# Designing a nanobody against a bacterial DUF4911 domain-containing protein

The target is a bacterial DUF4911 domain-containing protein: MPVPLPTIDDDALVWRRIRVPERDVGFVRGVLEASEGLACMFAEKGGDLMLVSPSSQEQRLDEVIDDLRVELGAIVTERGANGGRKREPSSDGHA

The starting nanobody, numbered sequentially along its chain, is: QVQLQESGGGLVQAGGSLRLSCAASEHSSSLYSGGWFRQAPGKEREFVAAILWSDGSTYYADSVKGRFTISRDNAKRTQYLQMSSLKPEDTAVYYCAADIVDKILLREEDYEYWGQGTQVTVSS

Structure prediction before any mutation:
Amino acid sequence: MPVPLPTIDDDALVWRRIRVPERDVGFVRGVLEASEGLACMFAEKGGDLMLVSPSSQEQRLDEVIDDLRVELGAIVTERGANGGRKREPSSDGHA
Amino acid sequence: QVQLQESGGGLVQAGGSLRLSCAASEHSSSLYSGGWFRQAPGKEREFVAAILWSDGSTYYADSVKGRFTISRDNAKRTQYLQMSSLKPEDTAVYYCAADIVDKILLREEDYEYWGQGTQVTVSS
């Protein structure tokens, strides 16, 4: 859990790391903006995106990601939660 | 919430075959990694097979390689475990697992979603 807690004080967070084609990052941003309060997007280079959402919205976040998989070929590369318990995908993957 | 349901377990004689199925609920998120685990009485749950739904890549535990085949049907959101040349040591409760991460996943803690298990009993 980061030292500064996100502004979502009442809910734990879930997060998904996804990859989309770089040209589609603007489309993903638009989808999330149209989905009021669903998730914050943090973009890195090359279409590597971190989506962070309240845990209460986890199902809806995953539904949106499913649409992105269908429409853009998005790939989920990691997932987890933040709010006291961190789910690590593998200790082998830890650098 | 995603729900997984196994079917196809039962009693079979050694050398026989069974096909297990695992269907994800209609309202589930996109699941892209799948696996099968098993737990014999008094033992830890152990890995059996894994599949990546996006490209069909598979991986098998050494103890079942050549005898078991994992597969999937993306349209039905269903994965299968075809078991052949069954041995008494294959007797266990078999569990279906799945996750949204698009990788082959080998450890039980890598999977978020689990079925309730189906009994497979192989008699001598």

All structures and binding effects described here come from computation, not measurement.

## 1. What do S30I, Y32A, R107D and E109D do?

Predicted binding is improved. In the binder's CDR1 loop, Ser30 hydrogen-bonds to Asp66 on a target helix, whereas Ile30 rests against target Asp62 and Asp66. The backbones of binder residues 29 and 30 gain hydrogen bonds to target Arg69, perhaps because the small Ala32 frees room that Tyr32 occupied. In CDR3, position 107 makes no lasting contact and Asp109 only grazes target Arg87. No single change can be credited, and all four enter the parent sequence, the running best on which each variant is built.

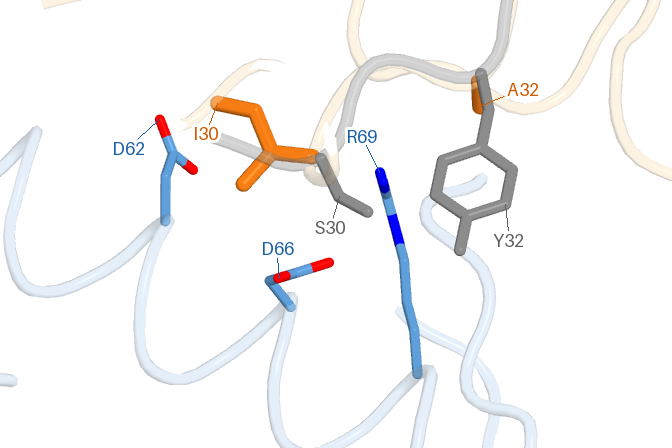
S30I and Y32A near target Asp62, Asp66 and Arg69, with old side chains in gray, new ones in orange and target residues in blue. The close-ups each come from a single predicted structure, whose polar contacts are dashed; only those that persist from model to model count as bonds in the text.

## 2. How does D99S affect the design?

This change is predicted to be deleterious. Asp99 in CDR3 forms a salt bridge with Arg79 on a target strand. Serine is shorter and uncharged, and the variant has no reliable modelled pose, which suggests that the charge pair helps anchor the loop. Asp99 stays.

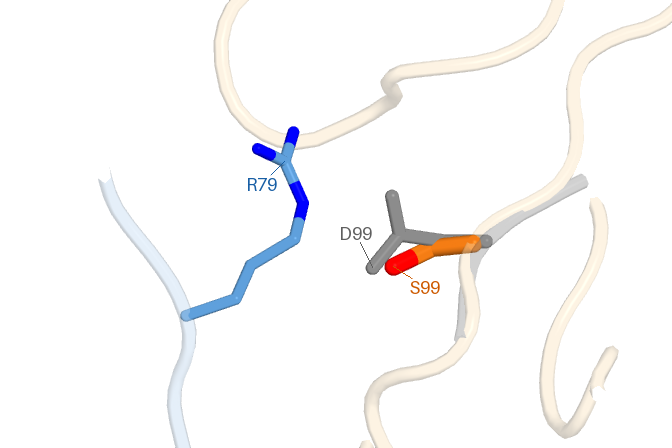
D99S beside target Arg79.

## 3. What follows from L31Q, D109P, D110Y and Y111R?

Computed binding goes down sharply, and the changes are dropped. In the parent sequence, the Asp110 backbone hydrogen-bonds to target Arg79, while the other three residues only brush the target. The variant cannot be placed with confidence. Proline may distort CDR3, or the new Arg111 may repel target Arg79.

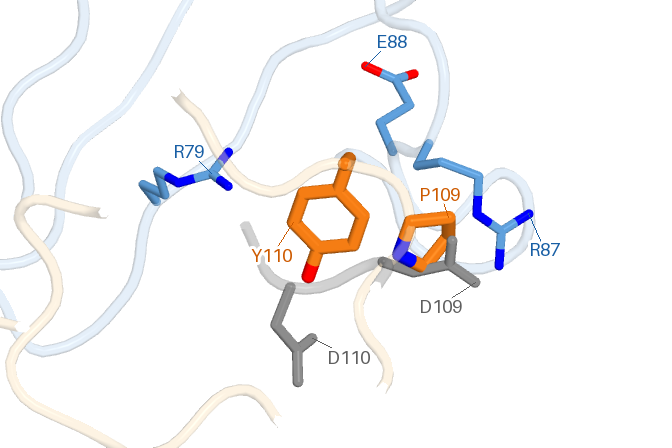
D110Y and D109P laid onto the parent's pose, near target Arg79, Arg87 and Glu88.

## 4. How do I30Y, A32Y, D109Q and E112W fare?

Predicted affinity is lower, so the parent sequence stands. Binder Glu112 lies near the like-charged target Glu58 but also forms a salt bridge with target Arg79, and tryptophan would remove both interactions. Two tyrosines might also crowd CDR1 against the target helix, though no dependable pose emerges to show this.

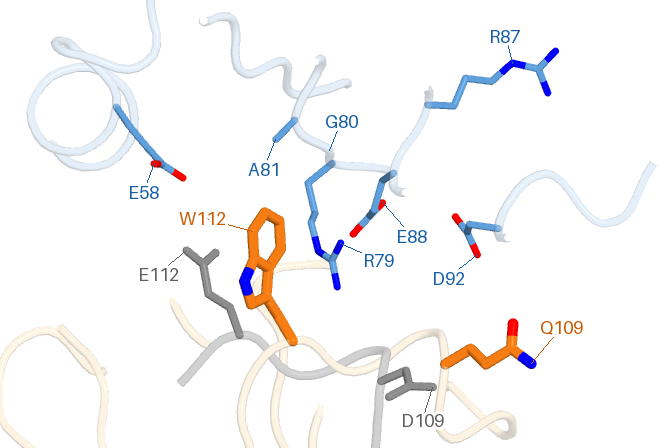
E112W and D109Q among target residues including Glu58, Arg79 and Arg87.

## 5. What happens with I30S, A32S and K103A?

The set is predicted to be very harmful and is discarded. Binder Ile30 lies against target Asp62 and Asp66, Ala32 skims target Arg69, and Lys103 hydrogen-bonds to the backbone of target Thr77. Shrinking residues 30 and 103 together could loosen both loops, but the variant's position is too uncertain to assign blame.

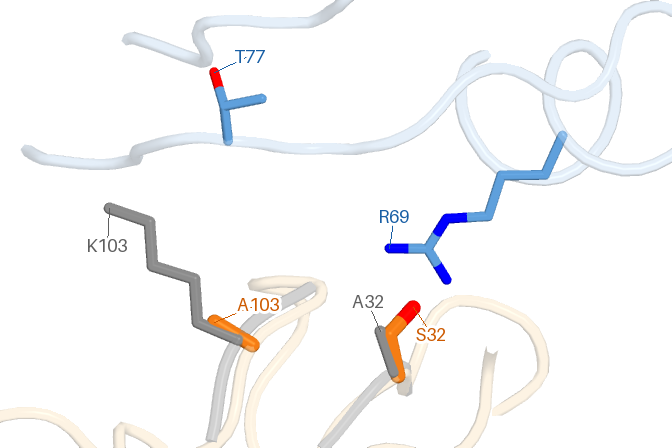
K103A and A32S overlaid on the parent's pose, with target Arg69 and Thr77.

## 6. What is the effect of I30H, I100D, V101K and E112N?

Predicted binding is greatly reduced. In CDR3, Ile100 nestles against target Arg16, Val76 and Arg79, and Val101 lies along target Thr77, Glu78 and Arg79. Even charged target residues offer nonpolar stems to pack against, so placing charges here probably carries a cost in lost hydration. No trustworthy pose results, and the other two changes may contribute. None is kept.

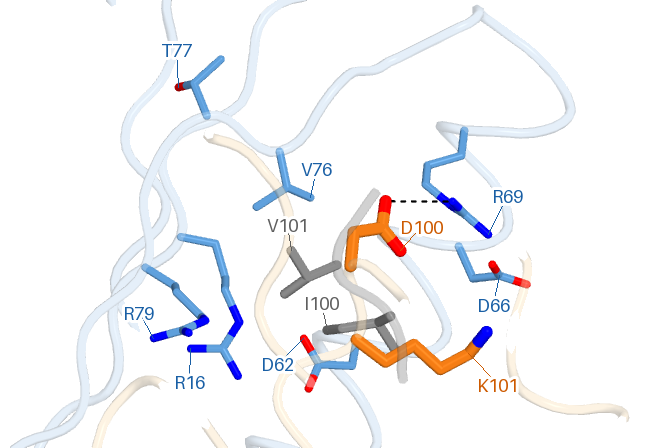
I100D and V101K with target residues including Arg16, Val76, Thr77 and Arg79.

## 7. Where do L31R, I100Y and D109Q lead?

Computed binding goes down, leaving the parent sequence as it is. Tyrosine may be too bulky for the spot that binder Ile100 fills by target Arg16, Val76 and Arg79. Arginine at binder position 31 would also bring positive charge near target Arg69, which leucine only grazes. Without a settled pose, both ideas are tentative.

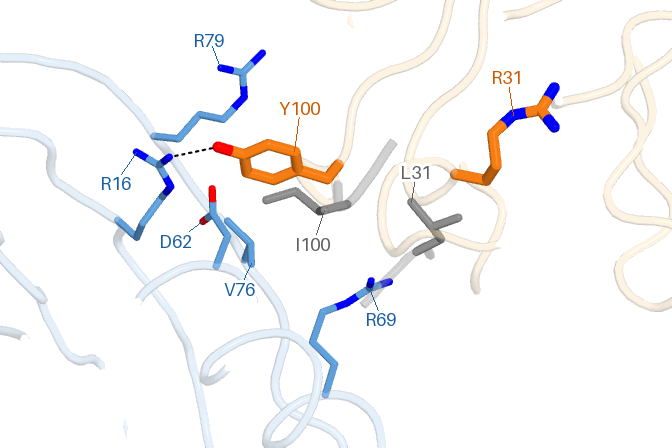
I100Y and L31R near target Arg16, Arg69, Val76 and Arg79.

## 8. What does S54I do on its own?

It is predicted to be beneficial and joins the parent sequence. Neither serine nor isoleucine at this CDR2 position holds a steady contact with the target, so the effect may be indirect. Elsewhere, binder Asp102 gains a hydrogen bond to the backbone of target Val76, while binder Ser29 loses its backbone bond to target Arg69.

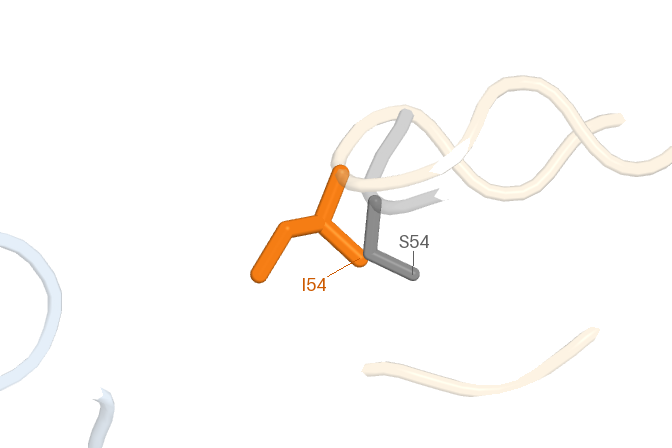
S54I, with no target residue close enough to be drawn.

## 9. How does the design respond to I100L, V101A, D102R and D107S?

Predicted affinity is much lower, and the variant is set aside. Binder Asp102 forms a salt bridge with target Arg69, rests on target Ile75 and hydrogen-bonds to the backbone of target Val76. Arginine would turn that charge attraction into repulsion, while the changes at binder positions 100 and 101 may weaken packing around target Arg79. The model finds no convincing arrangement for the complex.

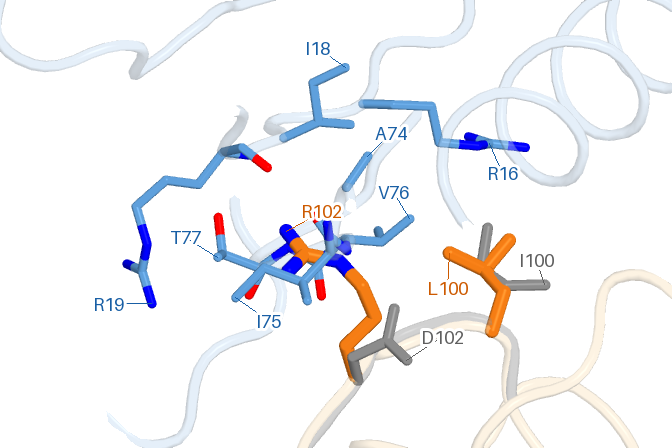
D102R and I100L laid onto the parent's pose, near target Arg16, Ile75, Val76 and Thr77.

## 10. What comes of I104V, L106R and D110Q?

Together these CDR3 changes are predicted to be helpful, and they are carried forward. Positions 104 and 106 have no stable target contact before or after. Gln110 keeps the hydrogen bond that Asp110 made to target Arg79, a bond that uses the binder's backbone. The contacts do not explain the gain.

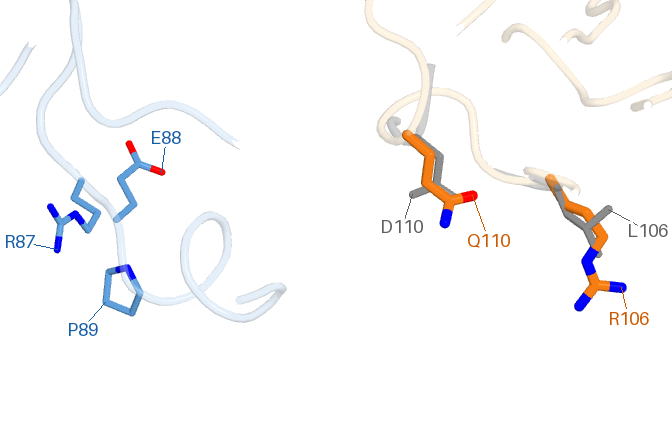
D110Q and L106R with target Arg87, Glu88 and Pro89.

## 11. What do S29N, I30Y, I100P and V101I bring?

Predicted binding is strongly reduced, so none is adopted. Binder Pro100 retains the contacts with target Arg69 and Arg79 but loses isoleucine's packing on target Arg16, and binder Ile101 no longer reaches Arg79. In CDR1, Asn29 now leans on target Asp62, while Tyr30 meets target Asp66 instead of Asp62 and Glu63. Poorer CDR3 packing is one plausible cause.

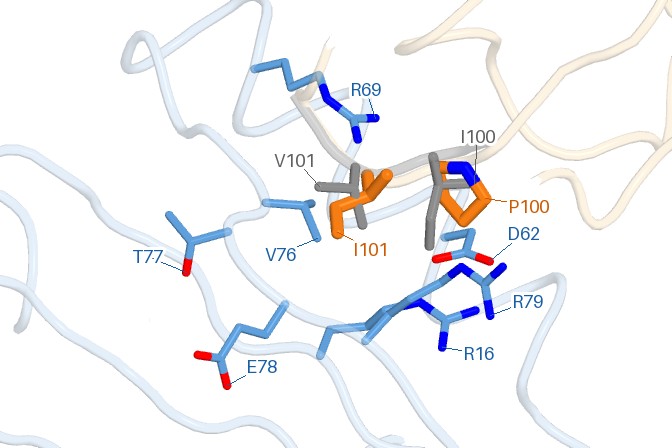
V101I and I100P beside target residues including Arg16, Thr77, Glu78 and Arg79.

## 12. How do S28T, I30V, W53L and K103A play out?

Computed binding goes up, and all four pass into the parent sequence. The pose shifts: where binder Ile30 lay on target Asp62 and Glu63, the smaller Val30 fits against Asp66 and Arg69, and its backbone hydrogen bond moves from Arg69 to Asp66. Binder positions 28 and 53 make no steady contact.

Ala103 gives up lysine's contacts with target Thr77, so these appear dispensable, and K103A alone may not explain variant 5. Binder Val101 also loses touch with target Val76. A better CDR1 fit may outweigh these losses, although I30V is not tested alone.

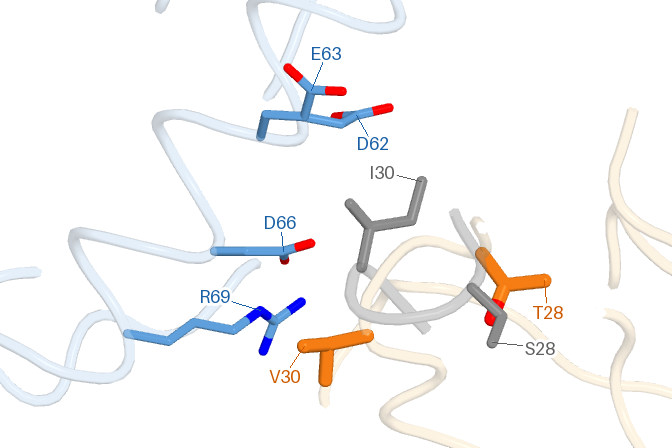
I30V and S28T near target Asp62, Glu63, Asp66 and Arg69.

## 13. What results from S29N, A32G, V101I and E112Y?

The combination is predicted to be roughly neutral, and the parent sequence is retained. Binder Ile101 covers target Thr77, Glu78 and Arg79 as valine does, and residues 29 and 32 remain peripheral. Tyr112 removes a negative charge near target Glu58 and lies against target Arg79. The pose also shifts, returning binder Val30 to target Asp62 and Glu63, so gains and losses may cancel.

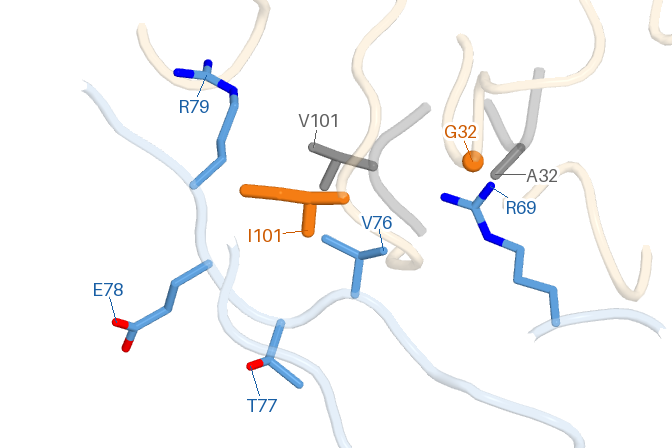
V101I and A32G with target Arg69 and Val76 through Arg79.

## 14. What about S29T, D102I and D109N?

These are predicted to be highly deleterious and are not kept. The variant lacks a reliable pose, but binder residues 29 and 109 have little or no contact to lose, which points toward D102I. Isoleucine can reproduce neither aspartate's salt bridge with target Arg69 nor its side-chain hydrogen bond to the backbone of target Val76.

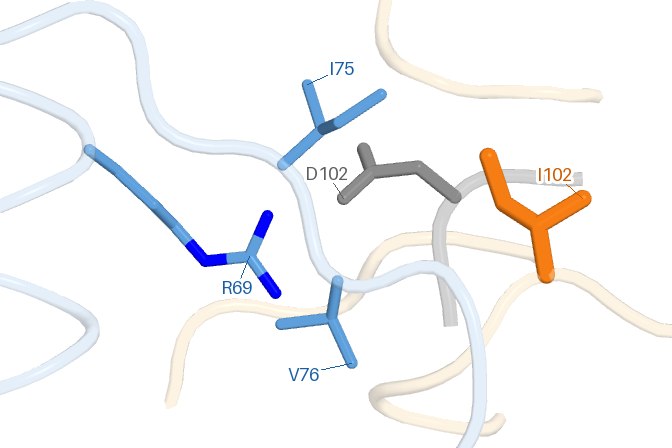
D102I overlaid on the parent's pose, beside target Arg69, Ile75 and Val76.

## 15. What is the outcome of Y111D?

Predicted affinity is far lower, with no well-defined pose, so Tyr111 stays. This CDR3 residue only brushes target Arg79, too little contact to explain so large an effect. Its aromatic ring may instead support the shape of the loop in a way that a small, charged aspartate cannot.

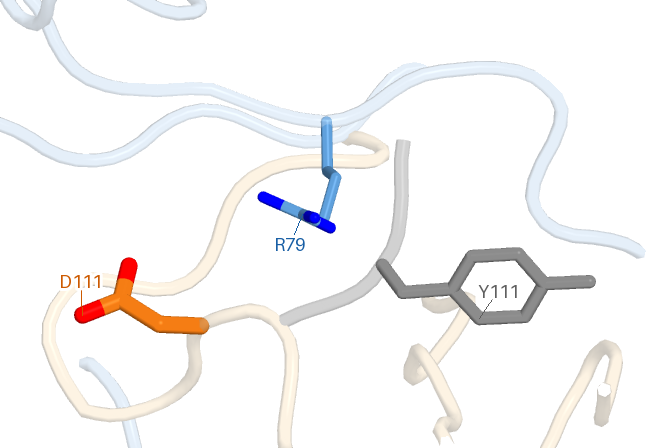
Y111D laid onto the parent's pose, next to target Arg79.

## 16. How do V30R, A32W, I54Q and D99E compare with the parent sequence?

Computed binding goes down steeply, even though binder Arg30 adds a salt bridge with target Asp67. Binder Glu99 keeps the salt bridge to target Arg79 but loses aspartate's packing there, and positions 32 and 54 lose their light contacts. In the shifted pose, binder Ser29 and Leu31 gain contacts on the target helix, while Gln110 loses its bond to target Arg79. Gains in CDR1 may thus come at the expense of CDR3. The variant is rejected.

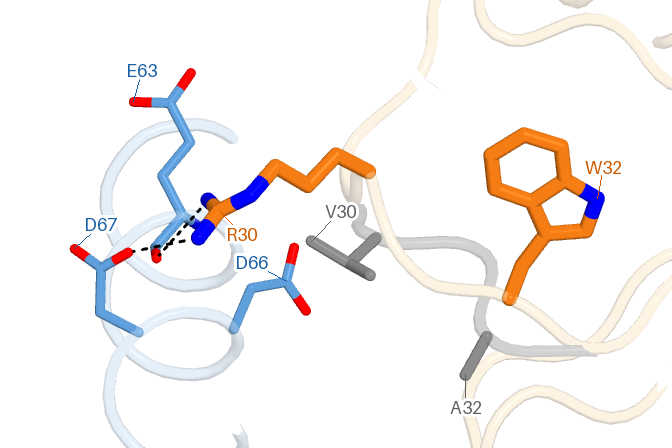
V30R and A32W near target Glu63, Asp66 and Asp67, with the parent laid onto the new pose.

## 17. What do V30L, I54R, V101I and A103E do together?

Predicted binding is much reduced, and the parent sequence is unchanged. As the pose shifts, binder Leu30 lies on target Asp62 and Asp66, and its backbone bond moves to target Arg69. Binder Arg54 settles against target Ile75, Ile101 lacks valine's contact with target Thr77, and Glu103 finds no steady partner. These modest differences do not clearly account for the size of the loss.

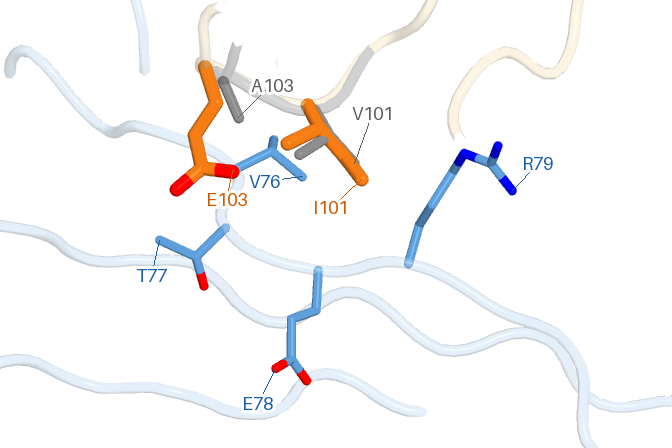
V101I and A103E with target Val76, Thr77, Glu78 and Arg79.

## Which design comes out best?

Variant 12, which also carries the changes retained from variants 1, 8 and 10, has far better predicted binding than the starting nanobody and a confidently modelled interface.

Its sequence is: QVQLQESGGGLVQAGGSLRLSCAASEHTSVLASGGWFRQAPGKEREFVAAILLIDGSTYYADSVKGRFTISRDNAKRTQYLQMSSLKPEDTAVYYCAADIVDAVLRDEDQYEYWGQGTQVTVSS

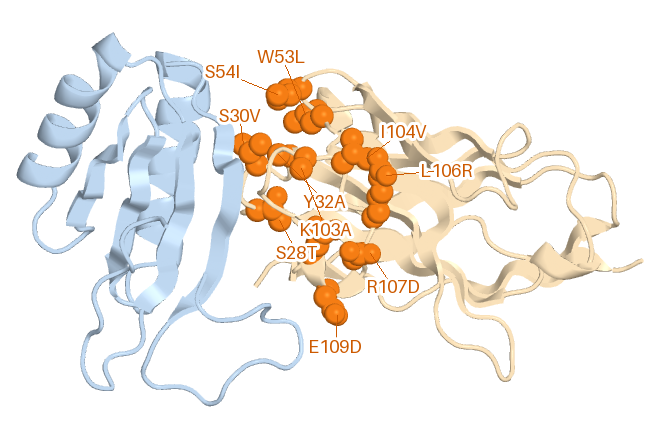
The final complex, with the target in pale blue, the binder in pale orange and side chains that differ from the start as orange spheres.

## What does this target want from a binder?

The predictions favor a CDR3 with two acidic residues flanking two branched hydrophobic ones. Binder Asp99 pairs with target Arg79, and binder Asp102 pairs with target Arg69 while bonding to the backbone of target Val76. Between them, Ile100 and Val101 cover target Arg16 and the strand from Thr77 to Arg79. Every variant replacing Ile100 or Asp102 has lower predicted affinity, though always alongside other changes. Isoleucine at 101 appears tolerable in one combination.

Against the target helix, the predictions favor valine or isoleucine at binder position 30, accompanied by a small residue at 32. Binder position 110 bonds through its backbone and accepts aspartate or glutamine. Single changes support Ile54 and Tyr111 in the binder, despite their slight contact with the target.

The models argue against removing either central aspartate, putting charges at 100, 101 or 111, and loading CDR1 with bulky side chains.